# Designing an antibody Fv against a glyoxalase-like domain-containing protein

Target, from Actinomycetes (possibly one domain of the protein): MTHRPFATYVTGTTDEYRLDVVNDPEVDTPQTVVYFTARDIDAACRQAQRLLDAVDGPADRFGELYVHDGDGTALYCDTIHLPA

Starting Fv: VH: EVQLLESGGGLVQPGGSLRLSCAASGFTFSDYTMSWVRQAPGKGLEWVSSILPGRDITYYADSVKGRFTISRDNSKNTLYLQMNSLRAEDTAVYYCARLPNYGYSDYDEEPVWGQGTTVTVSS VL: QAVLTQPASLSASPGASASLTCTLRSGISVGYHIIYWYQQKPGSPPQYLLRYHSDSYKQQGSGVPSRFSGSKDASANAGILLISGLQSEDEADYYCMIKHRVRFVFGGGTKLTVL

Here is the predicted structure of the unmutated complex.
């Protein structure tokens, strides 16, 4: 399956991203929130993967990646999973 | 044109089993997250289960965990729902749906729904 | 507490506008979510109307009249479906949907009556 980042549908001009690490999908508050920058959505997805791999947590933890647009709102971009 | 066609609904007694099928056409089935959504008579829509492309990752509503199993056969463009230990509250129209799940299946495509298949669980 | 809350019913006159709300549970920000809207008439499957995240990212469903539009009310933590120039065929049930975590979640639906 070829992964296609959400960047084709995002019209914002920001390079700021937020990764929410979710250990328990039933809990609204993410376990960990990491803010970072990247030059584009493809780079952001790779960095989000490294961050998710590195944080402590259960093997079935996942990430939710958001990009901030220029007016301060955030758009959901991608779900990041650990390798099977 | 994108089409989804469900089958396999029927009347079953509580504790029984049914397997629903959804035949997909008009798109590259293996690239998309596929979902089941149900609607009990006179009630709203309830998401039941999803299966991601490429990773065999599945998710379930709490109401069906342990009783229902979603699966897919990409060579047949077919989505399945195995329903075991059926209860009266499982009575509903079951829709096959291609719902967007960013990063795996939907780059900018609309949701697509089938026509539904009716499951009635009654003594 | 339900993830999405919609009023059960709403009435409006032909030619008027109806504003249908979809309120997200406290702790889930409407700003992070694409709100999907569906119309359903009796005996038919849901029909996709539109999705809205921001004015820079939104999509009208194929064949859906421009009198249907989406927006958000951030202070109310809600998505909004606006139907202007109401017609009798707009009488239907309307559902909102989001992807929250790995799940799709629907609101309870609003029955719109056009009087």
């Amino acid at each position: 399956m070829t992964h296609r980042p959400f960047a084709t549908y995002v019209t914002g001009t920001t390079d700021e991203y937020r990764l929410d690490v979710v250990n328990d999908p039933e809990v609204d508050t993410p376990q960990t929130v990491v803010y970072f920058t990247a030059r584009d959505i493809d780079a952001a997805c790779r960095q989000a993967q490294r961050l998710l791999d590195a944080v402590d947590g259960p093997a079935d933890r996942f990430g939710e990646l958001y990009v901030h647009d220029g007016d301060g709102t955030a758009l959901y971009c991608d779900t990041i999973h650990l390798p099977a | 044109e994108v089409q989804l066609l469900e089958s396999g609904g029927g009347l079953v007694q509580p504790g029984g089993s049914l397997r629903l099928s959804c035949a997909a056409s008009g798109f590259t089935f293996s690239d998309y997250t596929m979902s089941w959504v149900r609607q009990a008579p006179g009630k709203g829509l309830e998401w039941v289960s999803s299966i991601l492309p490429g990773r065999d990752i599945t998710y379930y509503a709490d109401s069906v965990k342990g009783r229902f199993t979603i699966s897919r056969d990409n060579s047949k463009n077919t989505l399945y729902l195995q329903m075991n230990s059926l209860r009266a509250e499982d009575t509903a129209v079951y829709y096959c749906a291609r719902l967007p799940n960013y990063g795996y299946s939907d780059y900018d495509e609309e949701p697509v729904w089938g026509q539904g298949t009716t499951v009635t669980v009654s003594s | 507490q339900a993830v999405l809350t919609q009023p059960a019913s709403l009435s409006a006159s032909p030619g008027a506008s109806a504003s249908l709300t979809c309120t997200l549970r406290s702790g889930i920000s409407v700003g992070y979510h694409i709100i999907y809207w569906y119309q359903q008439k009796p005996g038919s499957p849901p029909q996709y109307l539109l999705r809205y995240h921001s004015d820079s990212y939104k999509q009208q469903g194929s064949g859906v009249p421009s009198r249907f539009s989406g927006s958000k009310d951030a202070s109310a933590n809600a998505g909004i479906l606006l139907i202007s120039g109401l017609q009798s065929e707009d009488e239907a049930d309307y559902y909102c949907m989001i992807k929250h975590r790995v799940r799709f979640v629907f609101g309870g639906g609003t029955k719109l009556t056009v009087l």

The site of interest spans the target's strands and neighbouring helices and loops, and mixes acidic and aromatic residues. Numbering is sequential along each chain, not by an antibody scheme. Structures and outcomes are computed rather than measured, with binding changes reflecting how a prediction model rates each interface. Each design adds one mutation to the template, the best design so far.

## Light-chain loops

The first design changes light-chain Ile28 to Tyr in CDR-L1. The starting Fv cannot be placed reliably on the target, so the isoleucine has no contacts to assign. The result is a poorer predicted binder. Its placement is also uncertain, leaving no structural explanation.

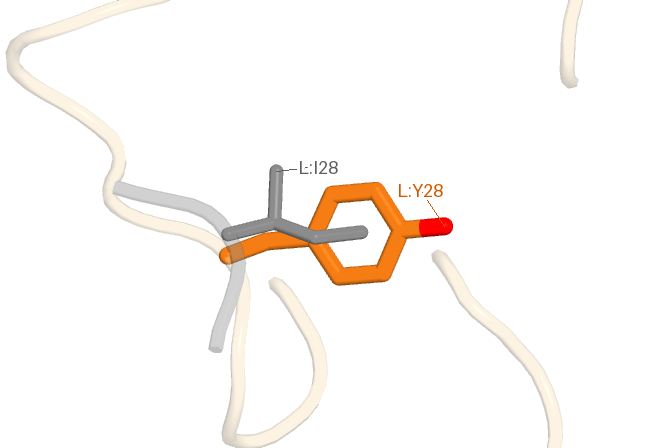
Light-chain Ile28 to Tyr, with the old binder laid onto the new pose and no target residue near enough to draw (close-ups show old side chains gray, new ones orange and target residues blue). Dashes in these pictures mark polar contacts in a single prediction; the text counts only contacts that most of the models share.

In CDR-L3, the next mutation is light-chain Arg101 to Trp, again at a residue with no reliable contacts. This is a far better predicted binder and becomes the template. The Fv now settles on the site, with the tryptophan against target Asp20, Val22, Pro25, Asp28, Pro30, Phe62 and Glu64 and hydrogen-bonded to the backbone of target Val27. Despite the nearby acids, this patch seems to suit a broad, rigid ring that covers nonpolar surface.

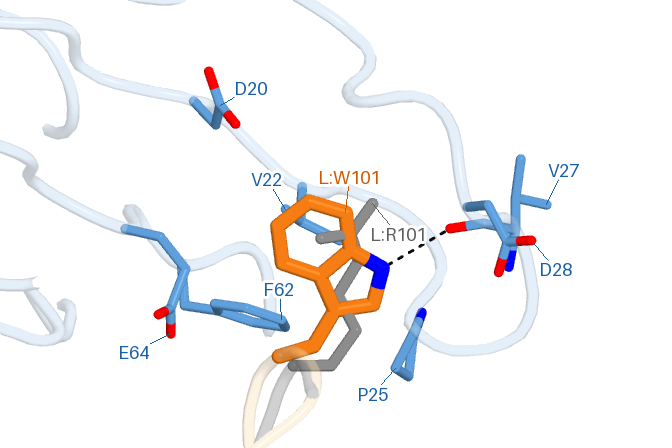
Light-chain Arg101 to Trp, with target Asp20, Val22, Pro25, Val27, Asp28, Phe62 and Glu64.

Light-chain Tyr57 to Ile replaces a CDR-L2 ring resting on target Pro5 and Leu75. The design is a comparable predicted binder, and the template stays. Isoleucine keeps only the Leu75 contact, while heavy-chain Tyr104 gains one with target Cys77, perhaps offsetting the loss.

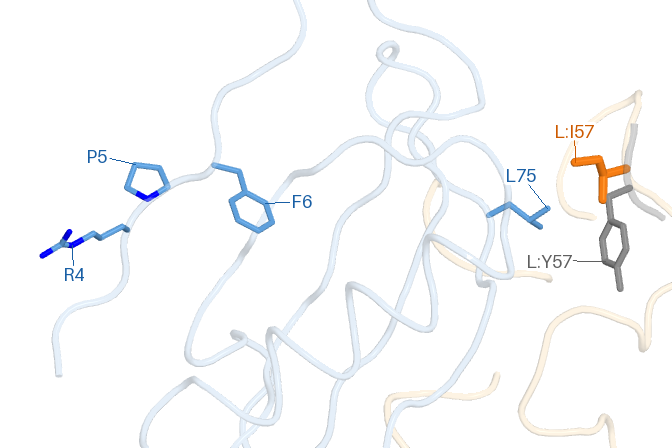
Light-chain Tyr57 to Ile, with target Arg4, Pro5, Phe6 and Leu75.

## The CDR-H3 loop

Heavy-chain Ser105 to Arg lengthens a residue that only grazes target Met1 and Thr2. A better predicted binder results, and the mutation is carried forward. The arginine forms a salt bridge with Asp42 on a target helix, so added reach and positive charge probably account for the gain.

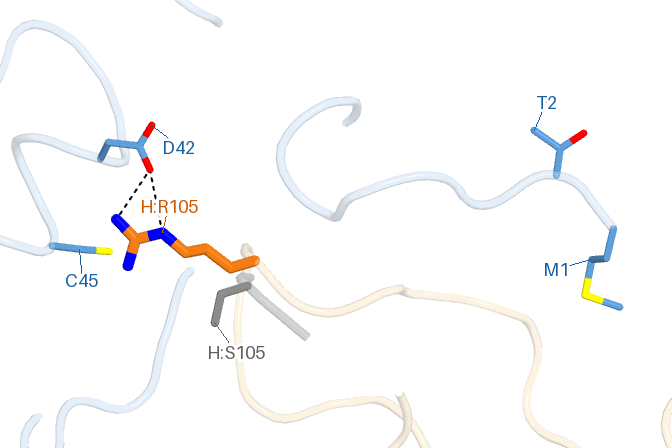
Heavy-chain Ser105 to Arg, with target Met1, Thr2, Asp42 and Cys45.

Nearby, heavy-chain Gly103 to Asp adds a side chain where the loop skims target Tyr76, Cys77 and Asp78. It makes a poorer predicted binder. The new aspartate lies against target Asp78, where the like charges may repel.

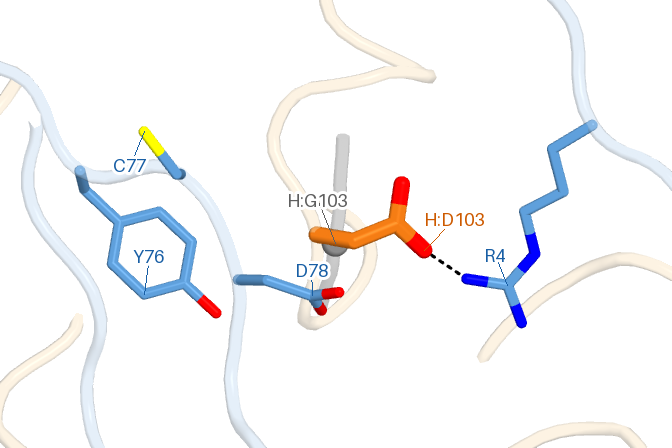
Heavy-chain Gly103 to Asp, with target Arg4, Tyr76, Cys77 and Asp78.

Heavy-chain Tyr107 to Phe removes the hydroxyl from a ring that touches target His3. This design is a poorer predicted binder than the template. The ring now meets target Phe6, and light-chain Gly31 loses its backbone hydrogen bond with target Ala74. The cost may come from a shift felt across the interface.

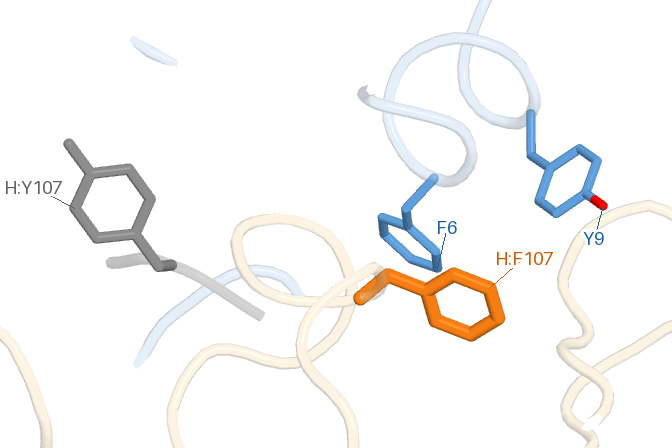
Heavy-chain Tyr107 to Phe, with the old binder laid onto the new pose beside target Phe6 and Tyr9.

Heavy-chain Gly103 to Lys puts a positive charge at the position skimming target Tyr76, Cys77 and Asp78. The outcome is a far poorer predicted binder. Lysine only brushes target Cys77 and Asp78, forming no salt bridge. Since both charges do badly, the loop probably depends on glycine's small size or backbone freedom.

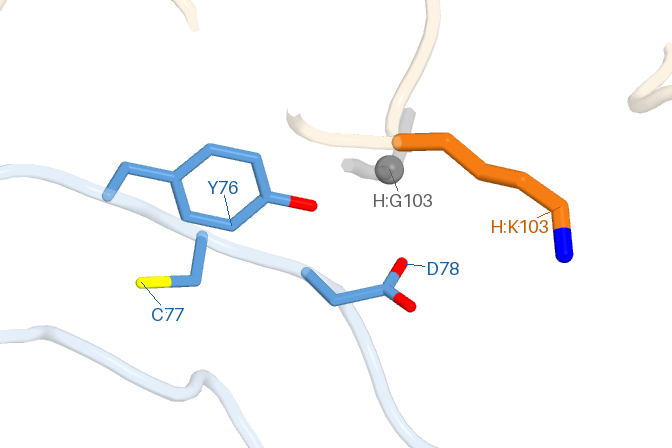
Heavy-chain Gly103 to Lys, with target Tyr76, Cys77 and Asp78.

## CDR-L3 and the target's glutamates

Light-chain Lys99 to Arg alters a residue that forms a salt bridge with target Glu64, lies against target Tyr76 and hydrogen-bonds to target Thr79. The swap yields a poorer predicted binder. Arginine keeps the bridge and the packing, but its hydrogen bond goes to Tyr76 instead. Lysine's compact charged tip may fit this spot more neatly.

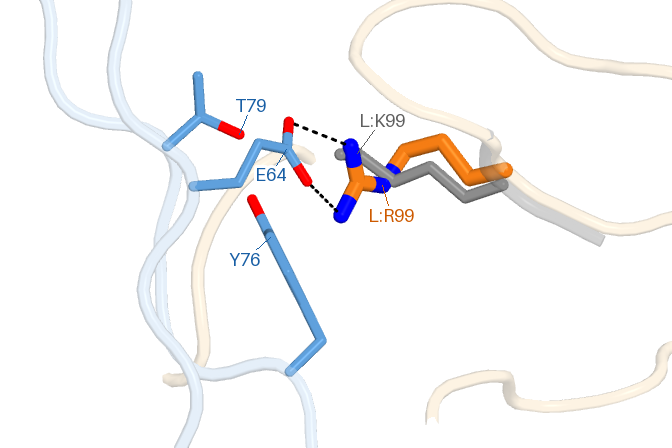
Light-chain Lys99 to Arg, with target Glu64, Tyr76 and Thr79.

Light-chain Arg103 to Thr replaces the salt-bridge partner of target Glu26. This one is a far poorer predicted binder. The Fv no longer has a dependable placement, suggesting that the charge pair helps hold it in position.

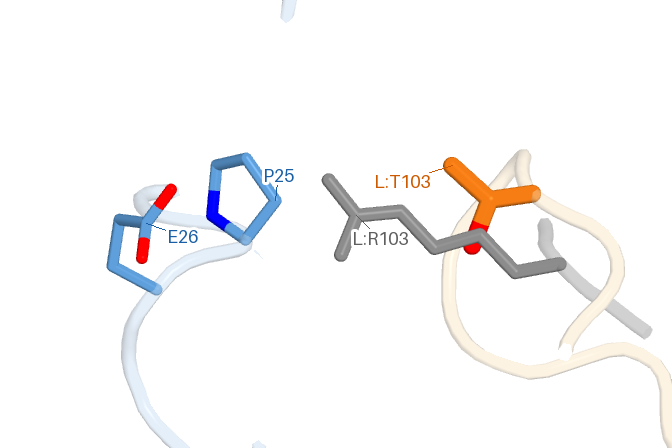
Light-chain Arg103 to Thr, with target Pro25 and Glu26.

## The CDR-L2 and CDR-L1 surface

In CDR-L2, light-chain Ser54 to Asn changes a residue with no consistent target contact. The design is a better predicted binder and takes over as the template. Asparagine only lightly touches target Tyr9 and Asp69, but neighbouring light-chain His53 gains a hydrogen bond to that aspartate. The benefit may therefore be indirect, through how the loop sits.

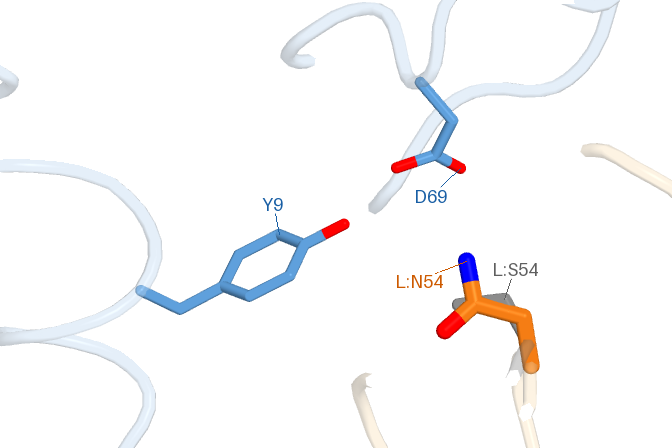
Light-chain Ser54 to Asn, with target Tyr9 and Asp69.

Light-chain Tyr32 to Gln replaces a CDR-L1 residue that hydrogen-bonds to target Arg18 and nestles against target Arg18, Tyr66 and Ala74. It produces a far poorer predicted binder. Glutamine keeps the hydrogen bond but loses the packing, and the bond from light-chain His53 to target Asp69 disappears. Although light-chain Trp101 gains contact with target Thr29, the missing ring surface appears to matter more.

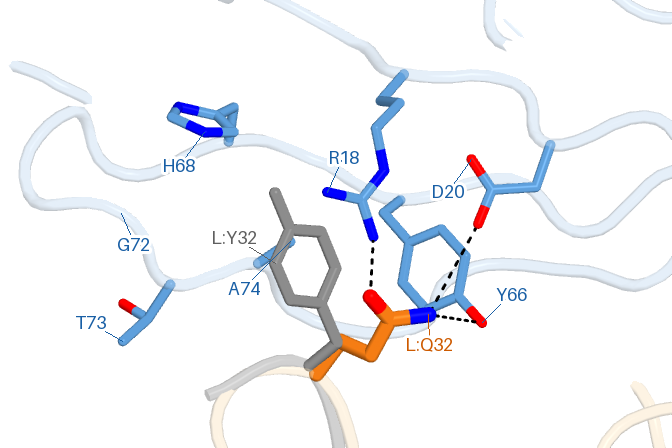
Light-chain Tyr32 to Gln, with target Arg18, Asp20, Tyr66, His68, Gly72, Thr73 and Ala74.

Light-chain Asp55 to Thr removes a CDR-L2 charge that has no lasting contact with the target. The variant is neither a better nor a poorer predicted binder and is not kept. Threonine also makes no lasting contact, which likely explains the indifference.

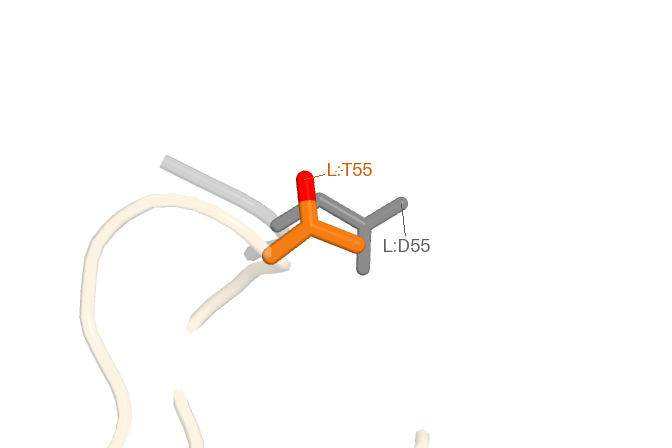
Light-chain Asp55 to Thr, with no target residue near enough to draw.

## Around target Asp28, Ala74 and Phe6

In CDR-L3, light-chain His100 to Tyr enlarges a ring that rests on target Asp28 and hydrogen-bonds to it. A far poorer predicted binder follows. The complex cannot be modelled with confidence, possibly because the larger ring does not fit the histidine's place.

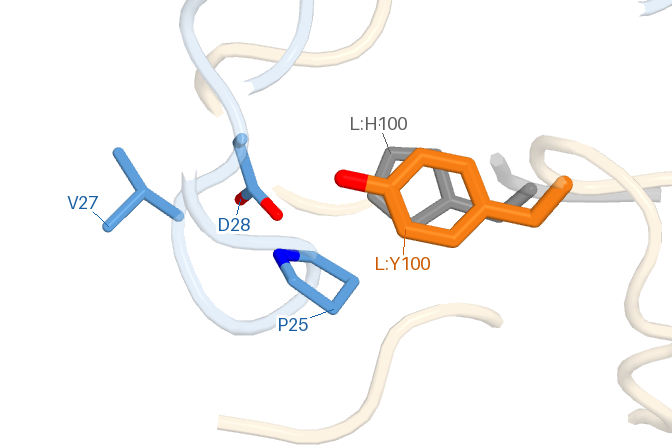
Light-chain His100 to Tyr, with the variant laid onto the earlier design's pose beside target Pro25, Val27 and Asp28.

Light-chain Gly31 to Tyr adds a ring where the CDR-L1 backbone hydrogen-bonds to the backbone of target Ala74. Against the template, it is a far poorer predicted binder. Tyrosine meets target Thr73, but the backbone bond is gone. Light-chain His53 also loses its bond to target Asp69, and light-chain Tyr57 its contact with target Phe6, so the bulk probably displaces this part of the Fv.

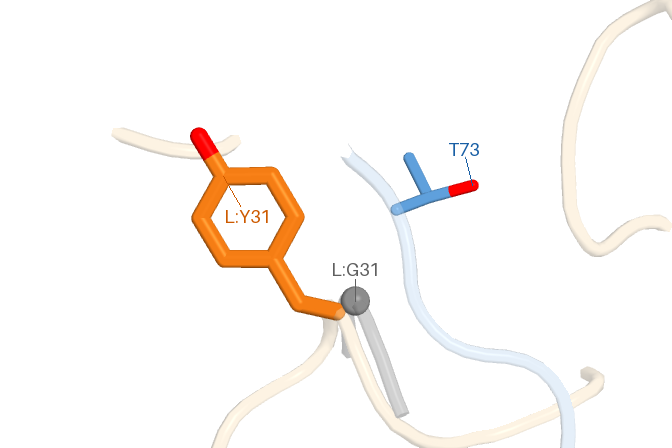
Light-chain Gly31 to Tyr, with target Thr73.

Light-chain His100 to Lys substitutes a flexible cation for the ring that touches and hydrogen-bonds to target Asp28. The design is a poorer predicted binder. Lysine still lies against that aspartate but bonds to its backbone, and light-chain Asn54 gains a hydrogen bond to target Asp69. Together with the tyrosine result, this suggests that histidine's particular shape matters more than charge or aromaticity alone.

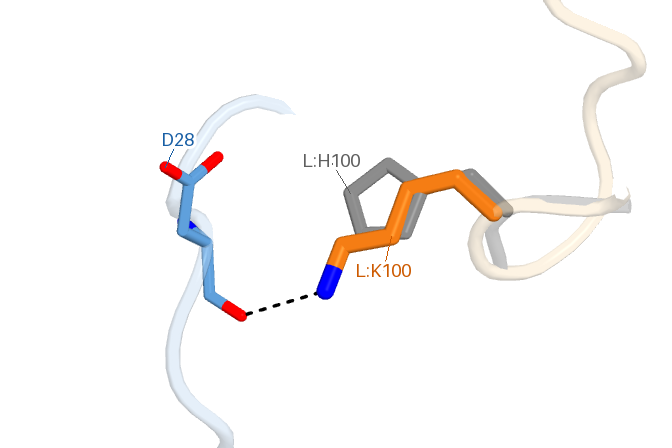
Light-chain His100 to Lys, with target Asp28.

In CDR-H3, heavy-chain Asp108 to Thr changes a residue that sits against target Pro5 and Phe6 and hydrogen-bonds to the latter's backbone. It gives about as good a predicted binder, leaving the template unchanged. Threonine merely grazes target Pro5, and the contacts do not explain why the loss is tolerated.

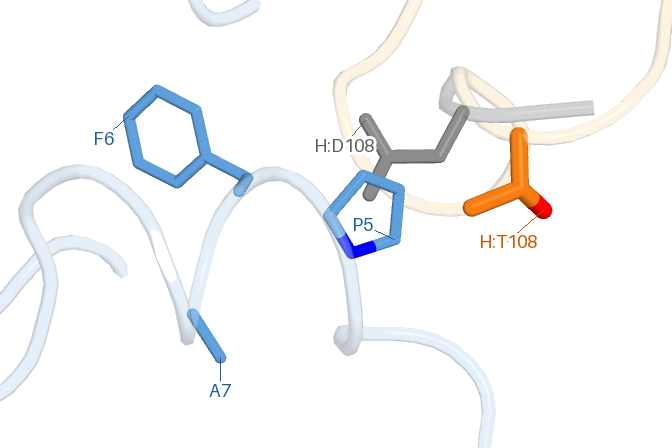
Heavy-chain Asp108 to Thr, with target Pro5, Phe6 and Ala7.

Light-chain Gly31 to Pro stiffens the backbone that pairs with target Ala74. This makes a poorer predicted binder. Proline touches target Thr73, while the backbone bond and the bond from light-chain His53 to target Asp69 both vanish. Proline lacks an amide hydrogen, but tyrosine loses the pairing too, so glycine's size or flexibility is the likelier common factor.

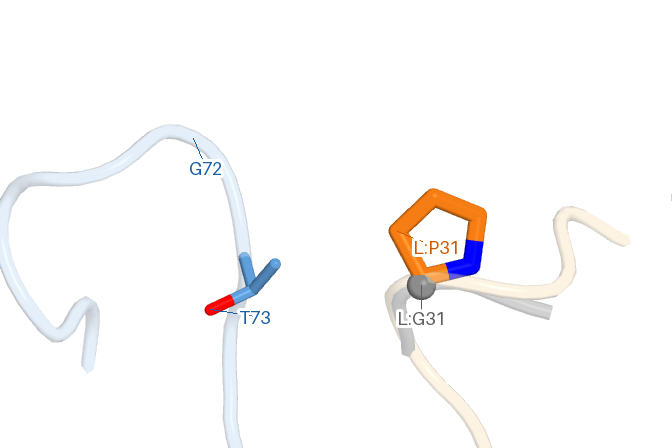
Light-chain Gly31 to Pro, with target Gly72 and Thr73.

## The whole interface

The best design carries light-chain Arg101 to Trp, heavy-chain Ser105 to Arg and light-chain Ser54 to Asn. It is a far better predicted binder than the start, with a confidently modelled interface.

Final Fv: VH: EVQLLESGGGLVQPGGSLRLSCAASGFTFSDYTMSWVRQAPGKGLEWVSSILPGRDITYYADSVKGRFTISRDNSKNTLYLQMNSLRAEDTAVYYCARLPNYGYRDYDEEPVWGQGTTVTVSS VL: QAVLTQPASLSASPGASASLTCTLRSGISVGYHIIYWYQQKPGSPPQYLLRYHNDSYKQQGSGVPSRFSGSKDASANAGILLISGLQSEDEADYYCMIKHWVRFVFGGGTKLTVL

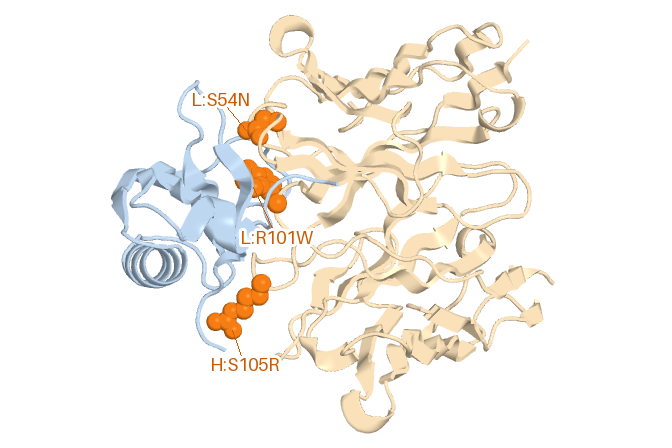
The final complex, with the target pale blue, the binder pale orange and side chains that differ from the start as orange spheres.

In CDR-L3, the predictions favor an aromatic anchor flanked by partners for the target's acids. Light-chain Trp101 covers the patch around target Val22, Pro30 and Phe62, while light-chain Lys99, His100 and Arg103 engage target Glu64, Asp28 and Glu26, respectively. In CDR-L1, they favor the ring of light-chain Tyr32 against target Arg18 and Tyr66 over a hydrogen bond alone.

Asparagine at light-chain 54 and arginine at heavy-chain 105 are also preferred. The first may help light-chain His53 reach target Asp69, while the second's salt bridge is not evident in the final model. There, heavy-chain Tyr104 hydrogen-bonds to target Asp42, and heavy-chain Tyr102 and Tyr104 pair backbone to backbone with target Thr79 and Cys77, though neither tyrosine is tested by mutation.

Light-chain positions 55 and 57 and heavy-chain position 108 each tolerate the one substitution tried. The predictions argue against replacing heavy-chain Gly103 or light-chain Gly31, removing the hydroxyl of heavy-chain Tyr107, or assuming that any positive side chain will do beside a target acid.